Shaping a nanobody to the strands of YbgC

An exposed β-sheet poses a mixed chemical problem: nonpolar side chains lie beside charged and polar ones, and a binder must cover the former without leaving the latter short of partners. The target here, the bacterial acyl-CoA thioester hydrolase YbgC, presented such a surface. All structures and binding effects described below were computed, not measured.

Target sequence: MEIRVYYEDTDAGGVVYHSNYLKYFERGRTEYLRDRGFSVGEMARRGFVFPVVHLEIDYRAPALHDDLLRVETTVLEIKKSSLTFAHQVLRISDERLLVTGIVKLACVGPGMKPKRLPEEIIQVIKE

Starting nanobody: QVQLQESGGGLVQTGGSLRLSCKASGRLFLRYVFAWSRQAPGKQREFVASIIFSGRSTYYSGSVKGRFTVSRDNAKETVYLQMNDLKPEDSAVYYCAAEDLLKAPLFGTDYKYWGRGTQVTVSS

The two are predicted to dock like this:
Amino acid sequence: MEIRVYYEDTDAGGVVYHSNYLKYFERGRTEYLRDRGFSVGEMARRGFVFPVVHLEIDYRAPALHDDLLRVETTVLEIKKSSLTFAHQVLRISDERLLVTGIVKLACVGPGMKPKRLPEEIIQVIKE
Amino acid sequence: QVQLQESGGGLVQTGGSLRLSCKASGRLFLRYVFAWSRQAPGKQREFVASIIFSGRSTYYSGSVKGRFTVSRDNAKETVYLQMNDLKPEDSAVYYCAAEDLLKAPLFGTDYKYWGRGTQVTVSS
């Protein structure tokens, strides 16, 4: 999944503000699921929501205005009521690794109560 | 936390092929970047290849690019190094290494966990 860095993503120094990488991660896992037949919006209408419950992130180098980024997303772990993703943000021009992240999502239903992942998600998630 | 066991080394003629395996044991196999390094007698350990995720993010030293392929089988918790068109200068002890995804270099040898190594000897 590709993202162009716009001025709105940057601070006054021309680098992507650190919290915006979390938004890039979210886009990455949203499209990861969409490519496999699962809309996050449709899942929410079916009573499945996925709040972030844990985040680890390492900022290795900044992305700059007008960089073209690739967000790579893969599943690290599937549990009964949680998913853990890994994300890398690479600059396409030089294939430099800029940011890595690990994001754990809980699967919850109404009232934020734990809910079992739909079996069809478990079956289609691949490396 | 991670234990690594290399296998598949041996004697091979110039131009030949060999596949190394690295069995990893421990939790969260997918959380690690795996790398291959090598060390010939009297030389410093040098980076060969690394792999993150399911194989879409692979990196190679210039000396092996196009000849070697790193891959991983997550179900078997095993990392592979396919070595083709082998040359005498490829003779070395080959080591498997692992480092946490958040810390690991994509190029280089600054890794926390190392295997015991497997000898590869390429004859003229």

Numbering ran sequentially along each chain, without an antibody scheme. Each design was compared with its parent sequence, the best up to that point.

The first design changed leucine 101 to glutamate and leucine 102 to phenylalanine in CDR3. Both leucines had touched target Ile102, and Leu102 also met target Glu56, Ile57, Asp58 and Thr100. A large loss was predicted. No reliable binding pose emerged, and the two mutations' effects could not be separated.

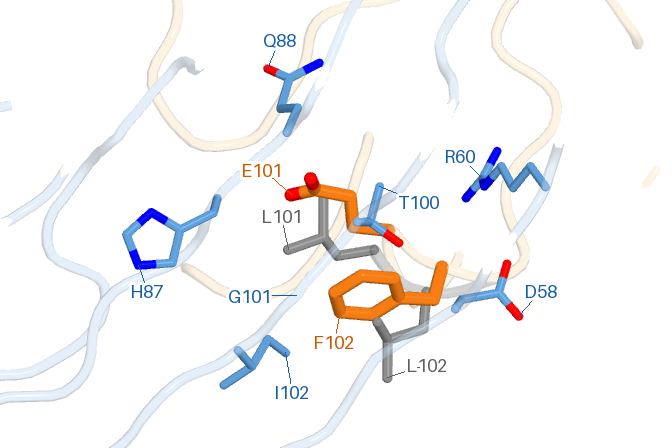
Glu101 and Phe102 overlaid on the parent pose near target Arg60 and Ile102, with old side chains gray, new ones orange and target residues blue. Only one of the repeated predictions is pictured each time, with dashes for its possible hydrogen bonds; a bond that most other predictions lack is treated as absent in the text.

In CDR1, arginine 31 to phenylalanine replaced a residue that formed a salt bridge with target Glu56 and rested against target Ile102. This was a far poorer predicted binder. It could not be placed with confidence, plausibly because a phenyl ring cannot supply the charge pairing.

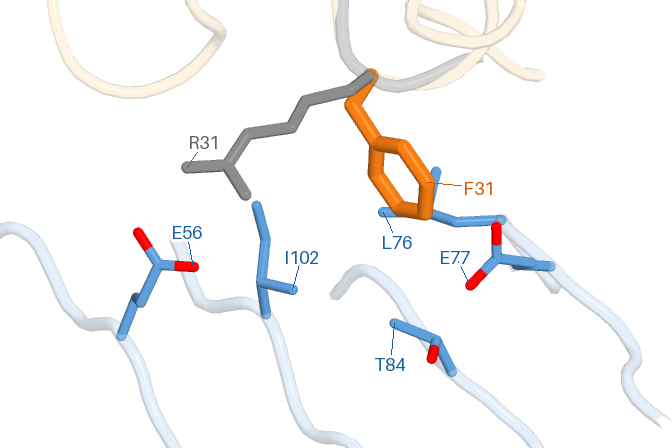
Phe31 overlaid on the parent pose near target Glu56 and Ile102.

Leucine 101 to phenylalanine altered a residue that touched target Ile102 and made a backbone hydrogen bond to target Arg60. The design was expected to be a stronger binder and became the parent sequence. Phe101 kept both contacts and added target Ala86, His87, Gln88 and Thr100, suggesting that the ring covered surface leucine had left open.

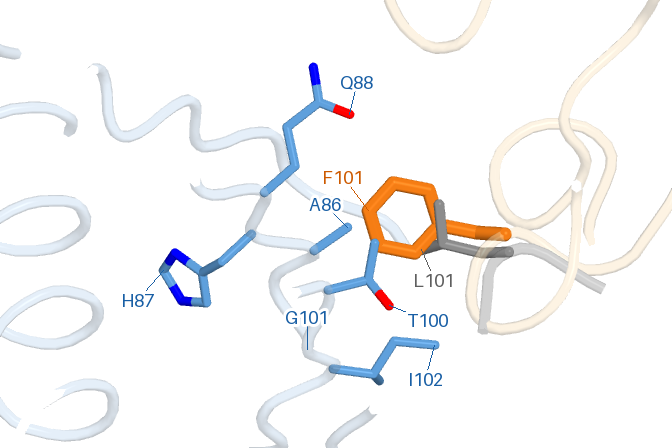
Phe101 among target Ala86, His87, Gln88, Thr100 and Ile102.

Next, leucine 30 to glycine removed a CDR1 side chain lying on target Leu76, while phenylalanine 101 to arginine replaced the ring over target Ala86. The predicted loss was large. The pose became uncertain, perhaps through lost packing, a looser loop or a partly buried charge.

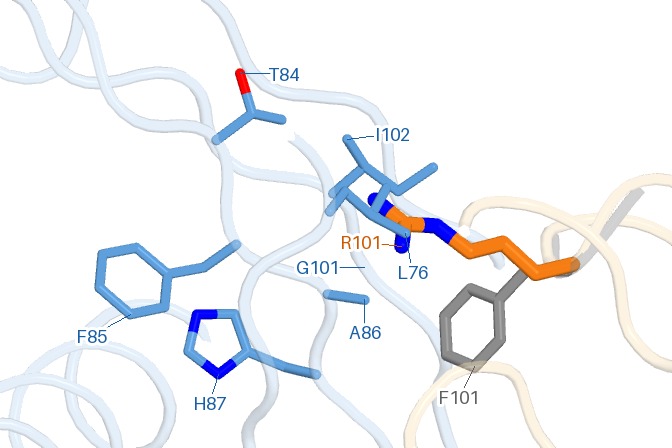
Arg101 overlaid on the parent pose near target Ala86 and Ile102.

Another design combined leucine 30 to tryptophan, phenylalanine 101 to glutamate and leucine 102 to lysine. The old residues had covered a stretch including target Leu76, Ala86 and Ile102. A much weaker binder was expected. No dependable complex was found; two charges may have suited this patch poorly, though the tryptophan could also have contributed.

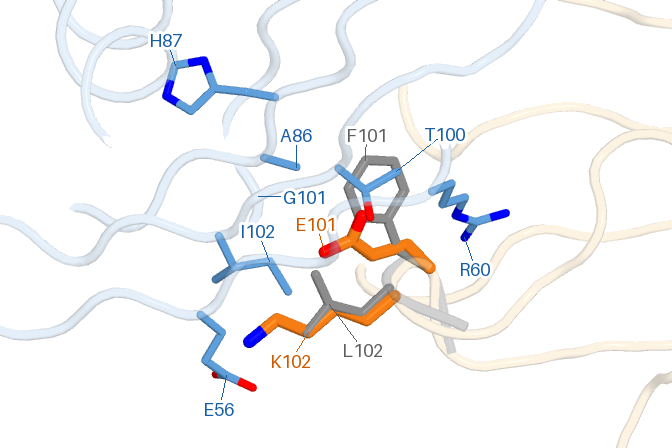
Glu101 and Lys102 overlaid on the parent pose near target Glu56, Ala86 and Ile102.

Leucine 106 to tryptophan enlarged the CDR3 residue resting on target Leu97. The result was a predicted loss. Tryptophan kept that contact and reached target Gln88, but binder Leu30 and Phe101 lost target Leu76 and His87, respectively, so its bulk may have shifted the nanobody.

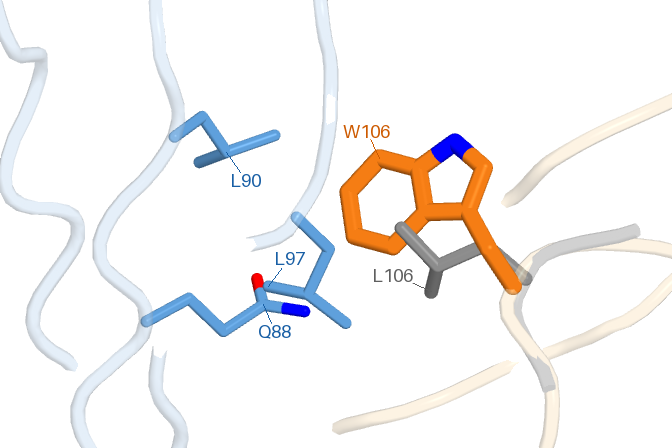
Trp106 with target Gln88, Leu90 and Leu97.

Leucine 102 to aspartate changed a residue nestled against target Glu56, Thr100, Gly101 and Ile102. It gave a far poorer predicted binder. No convincing pose remained, probably because the short acid sacrificed packing and brought negative charge near target Glu56 and Asp58.

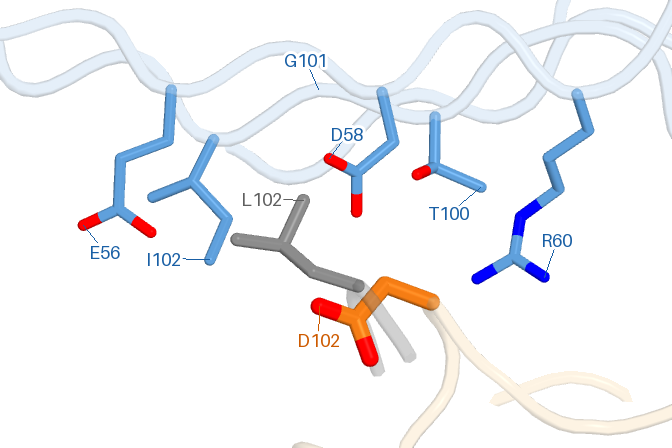
Asp102 with target Glu56, Asp58 and Arg60.

Phenylalanine 34 to methionine in CDR1 was paired with isoleucine 52 to leucine in CDR2. Phe34 had no lasting target contact, and Ile52 only grazed target Gln88. A gain was predicted, and both mutations were kept. Leu52 settled against Gln88, and binder Ser54 and Ser57 gained hydrogen bonds to target Glu72 and Arg70, although some other contacts lapsed. Met34 stayed off the target, so a reseated CDR2 seemed the likely cause, but neither mutation was tested alone.

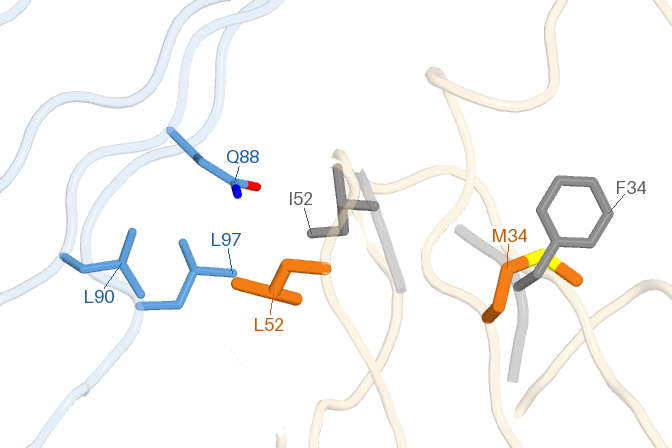
Leu52 and Met34, with target Gln88, Leu90 and Leu97.

Leucine 102 to asparagine put a neutral amide where leucine lay between target Glu56 and Ile102. This brought a large predicted loss. Asparagine hydrogen-bonded to target Thr100 and kept the backbone bond to target Arg60, but the packing vanished, suggesting that polar bonds alone were insufficient here.

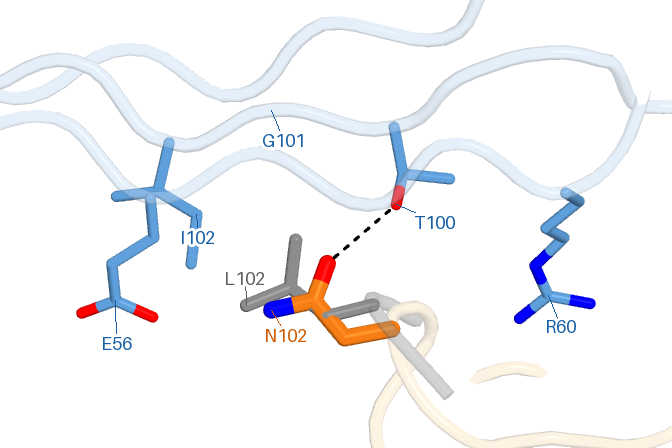
Asn102 with target Glu56, Arg60 and Thr100.

Leucine 28 to asparagine, serine 57 to threonine and threonine 109 to valine came together, one in each CDR. Leu28 had brushed target Leu76 and Glu77, Ser57 had hydrogen-bonded to target Arg70 and Glu95, and Thr109 had no persistent contact. This better predicted binder became the parent sequence. Thr57 kept both bonds and reached target Leu90, presumably with its extra methyl group. Asn28 and Val109 added no contacts, though either might have helped indirectly.

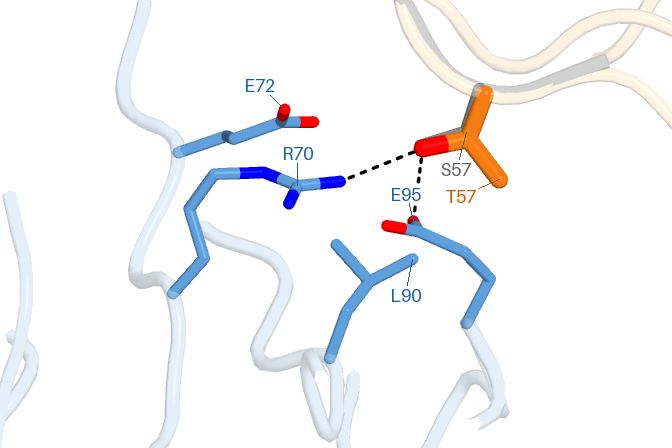
Thr57 with target Arg70, Leu90 and Glu95.

Leucine 30 to tyrosine replaced a side chain that by then only skimmed target Thr74, Val75 and Leu76. The design was expected to be a weaker binder. Tyrosine leaned on Thr74, but binder Leu102 lost its backbone hydrogen bond to target Thr100, hinting that accommodating the ring disturbed CDR3.

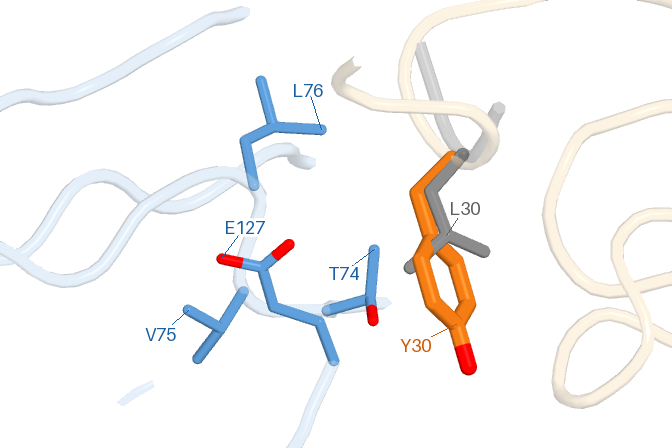
Tyr30 with target Thr74, Val75 and Leu76.

Leucine 102 to valine shortened the side chain touching target Glu56, Thr100, Gly101 and Ile102. A predicted loss followed. Valine met target Asp58 and Ile102 but gave up the other packing partners, apparently lacking the reach.

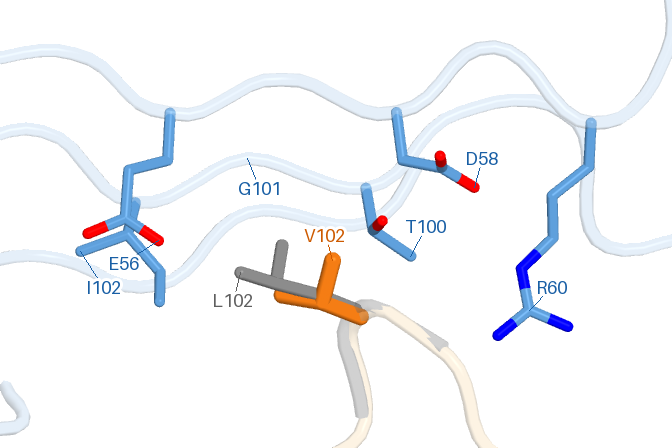
Val102 with target Asp58, Thr100 and Ile102.

Arginine 56 to glutamate was combined with phenylalanine 101 to glutamate. In CDR2, Arg56 had lain against the like-charged target Arg70, while Phe101 covered target Ala86, Thr100 and Ile102. The pair made a much poorer predicted binder. Its pose was unresolved; any relief of repulsion was probably outweighed by exchanging the ring for an acid.

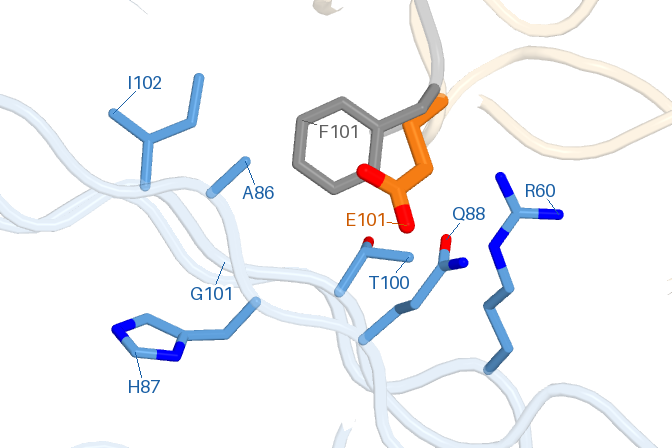
Glu101 overlaid on the parent pose near target Ala86, Thr100 and Ile102.

Leucine 102 to histidine introduced a polar ring where leucine contacted target Glu56, Thr100, Gly101 and Ile102. It produced a predicted gain and was retained. Histidine hydrogen-bonded to target Glu56 and Thr100 while lying against both, and against target Ile57, Asp58 and Gly101. It seemingly combined polar bonding with the surface coverage that asparagine lacked.

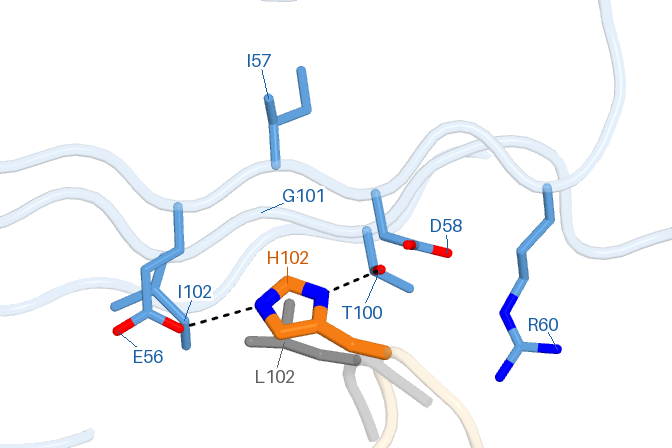
His102 with target Glu56, Ile57, Asp58 and Thr100.

Threonine 57 to serine reverted the residue that bonded to target Arg70 and Glu95 and touched target Leu90. Predicted binding was essentially unchanged, and the parent sequence stayed. Serine kept both hydrogen bonds without reaching Leu90, suggesting that the methyl contact mattered little and leaving the earlier triple mutation's gain unexplained.

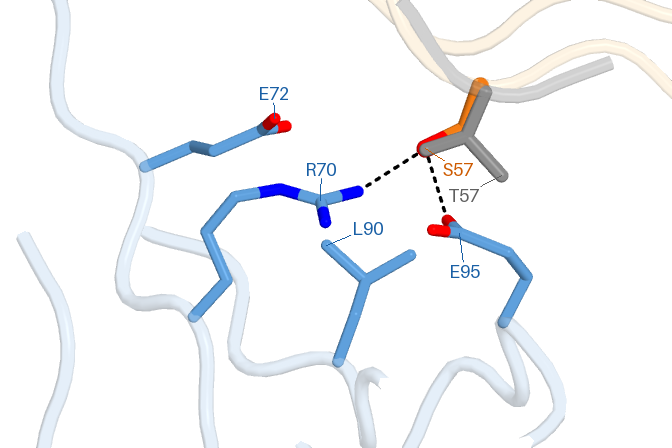
Ser57 with target Arg70, Leu90 and Glu95.

The best design carried Asn28, Met34, Leu52, Thr57, Phe101, His102 and Val109. It had a confidently modelled interface and was expected to be a much stronger binder than the starting nanobody.

Its sequence: QVQLQESGGGLVQTGGSLRLSCKASGRNFLRYVMAWSRQAPGKQREFVASILFSGRTTYYSGSVKGRFTVSRDNAKETVYLQMNDLKPEDSAVYYCAAEDFHKAPLFGVDYKYWGRGTQVTVSS

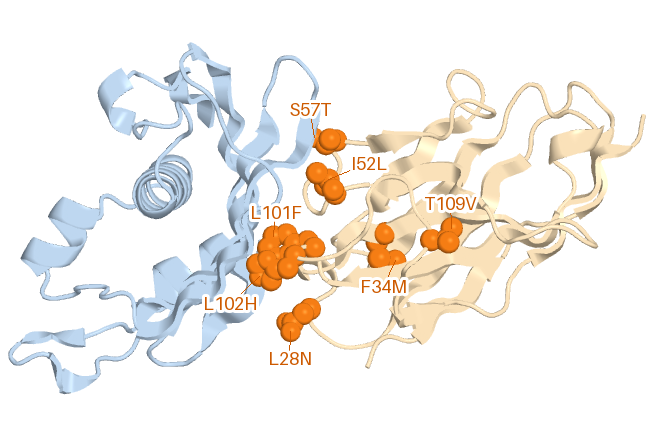
The whole final complex, with the target pale blue, the binder pale orange and mutated side chains as orange spheres.

Overall, the predictions favored a CDR3 with an aromatic ring at 101 over target Ala86, Thr100 and Ile102, a residue at 102 able both to pack and to hydrogen-bond, and backbone bonds to target Arg60. They also favored keeping binder Arg31 opposite target Glu56. In CDR2, the preferred designs had leucine at 52, the unvaried Phe53 across the strands, and either serine or threonine at 57. The predictions argued against short or acidic side chains at binder position 102, bulky rings at 30 and 106, and charge at 101, although that was tested only alongside other mutations.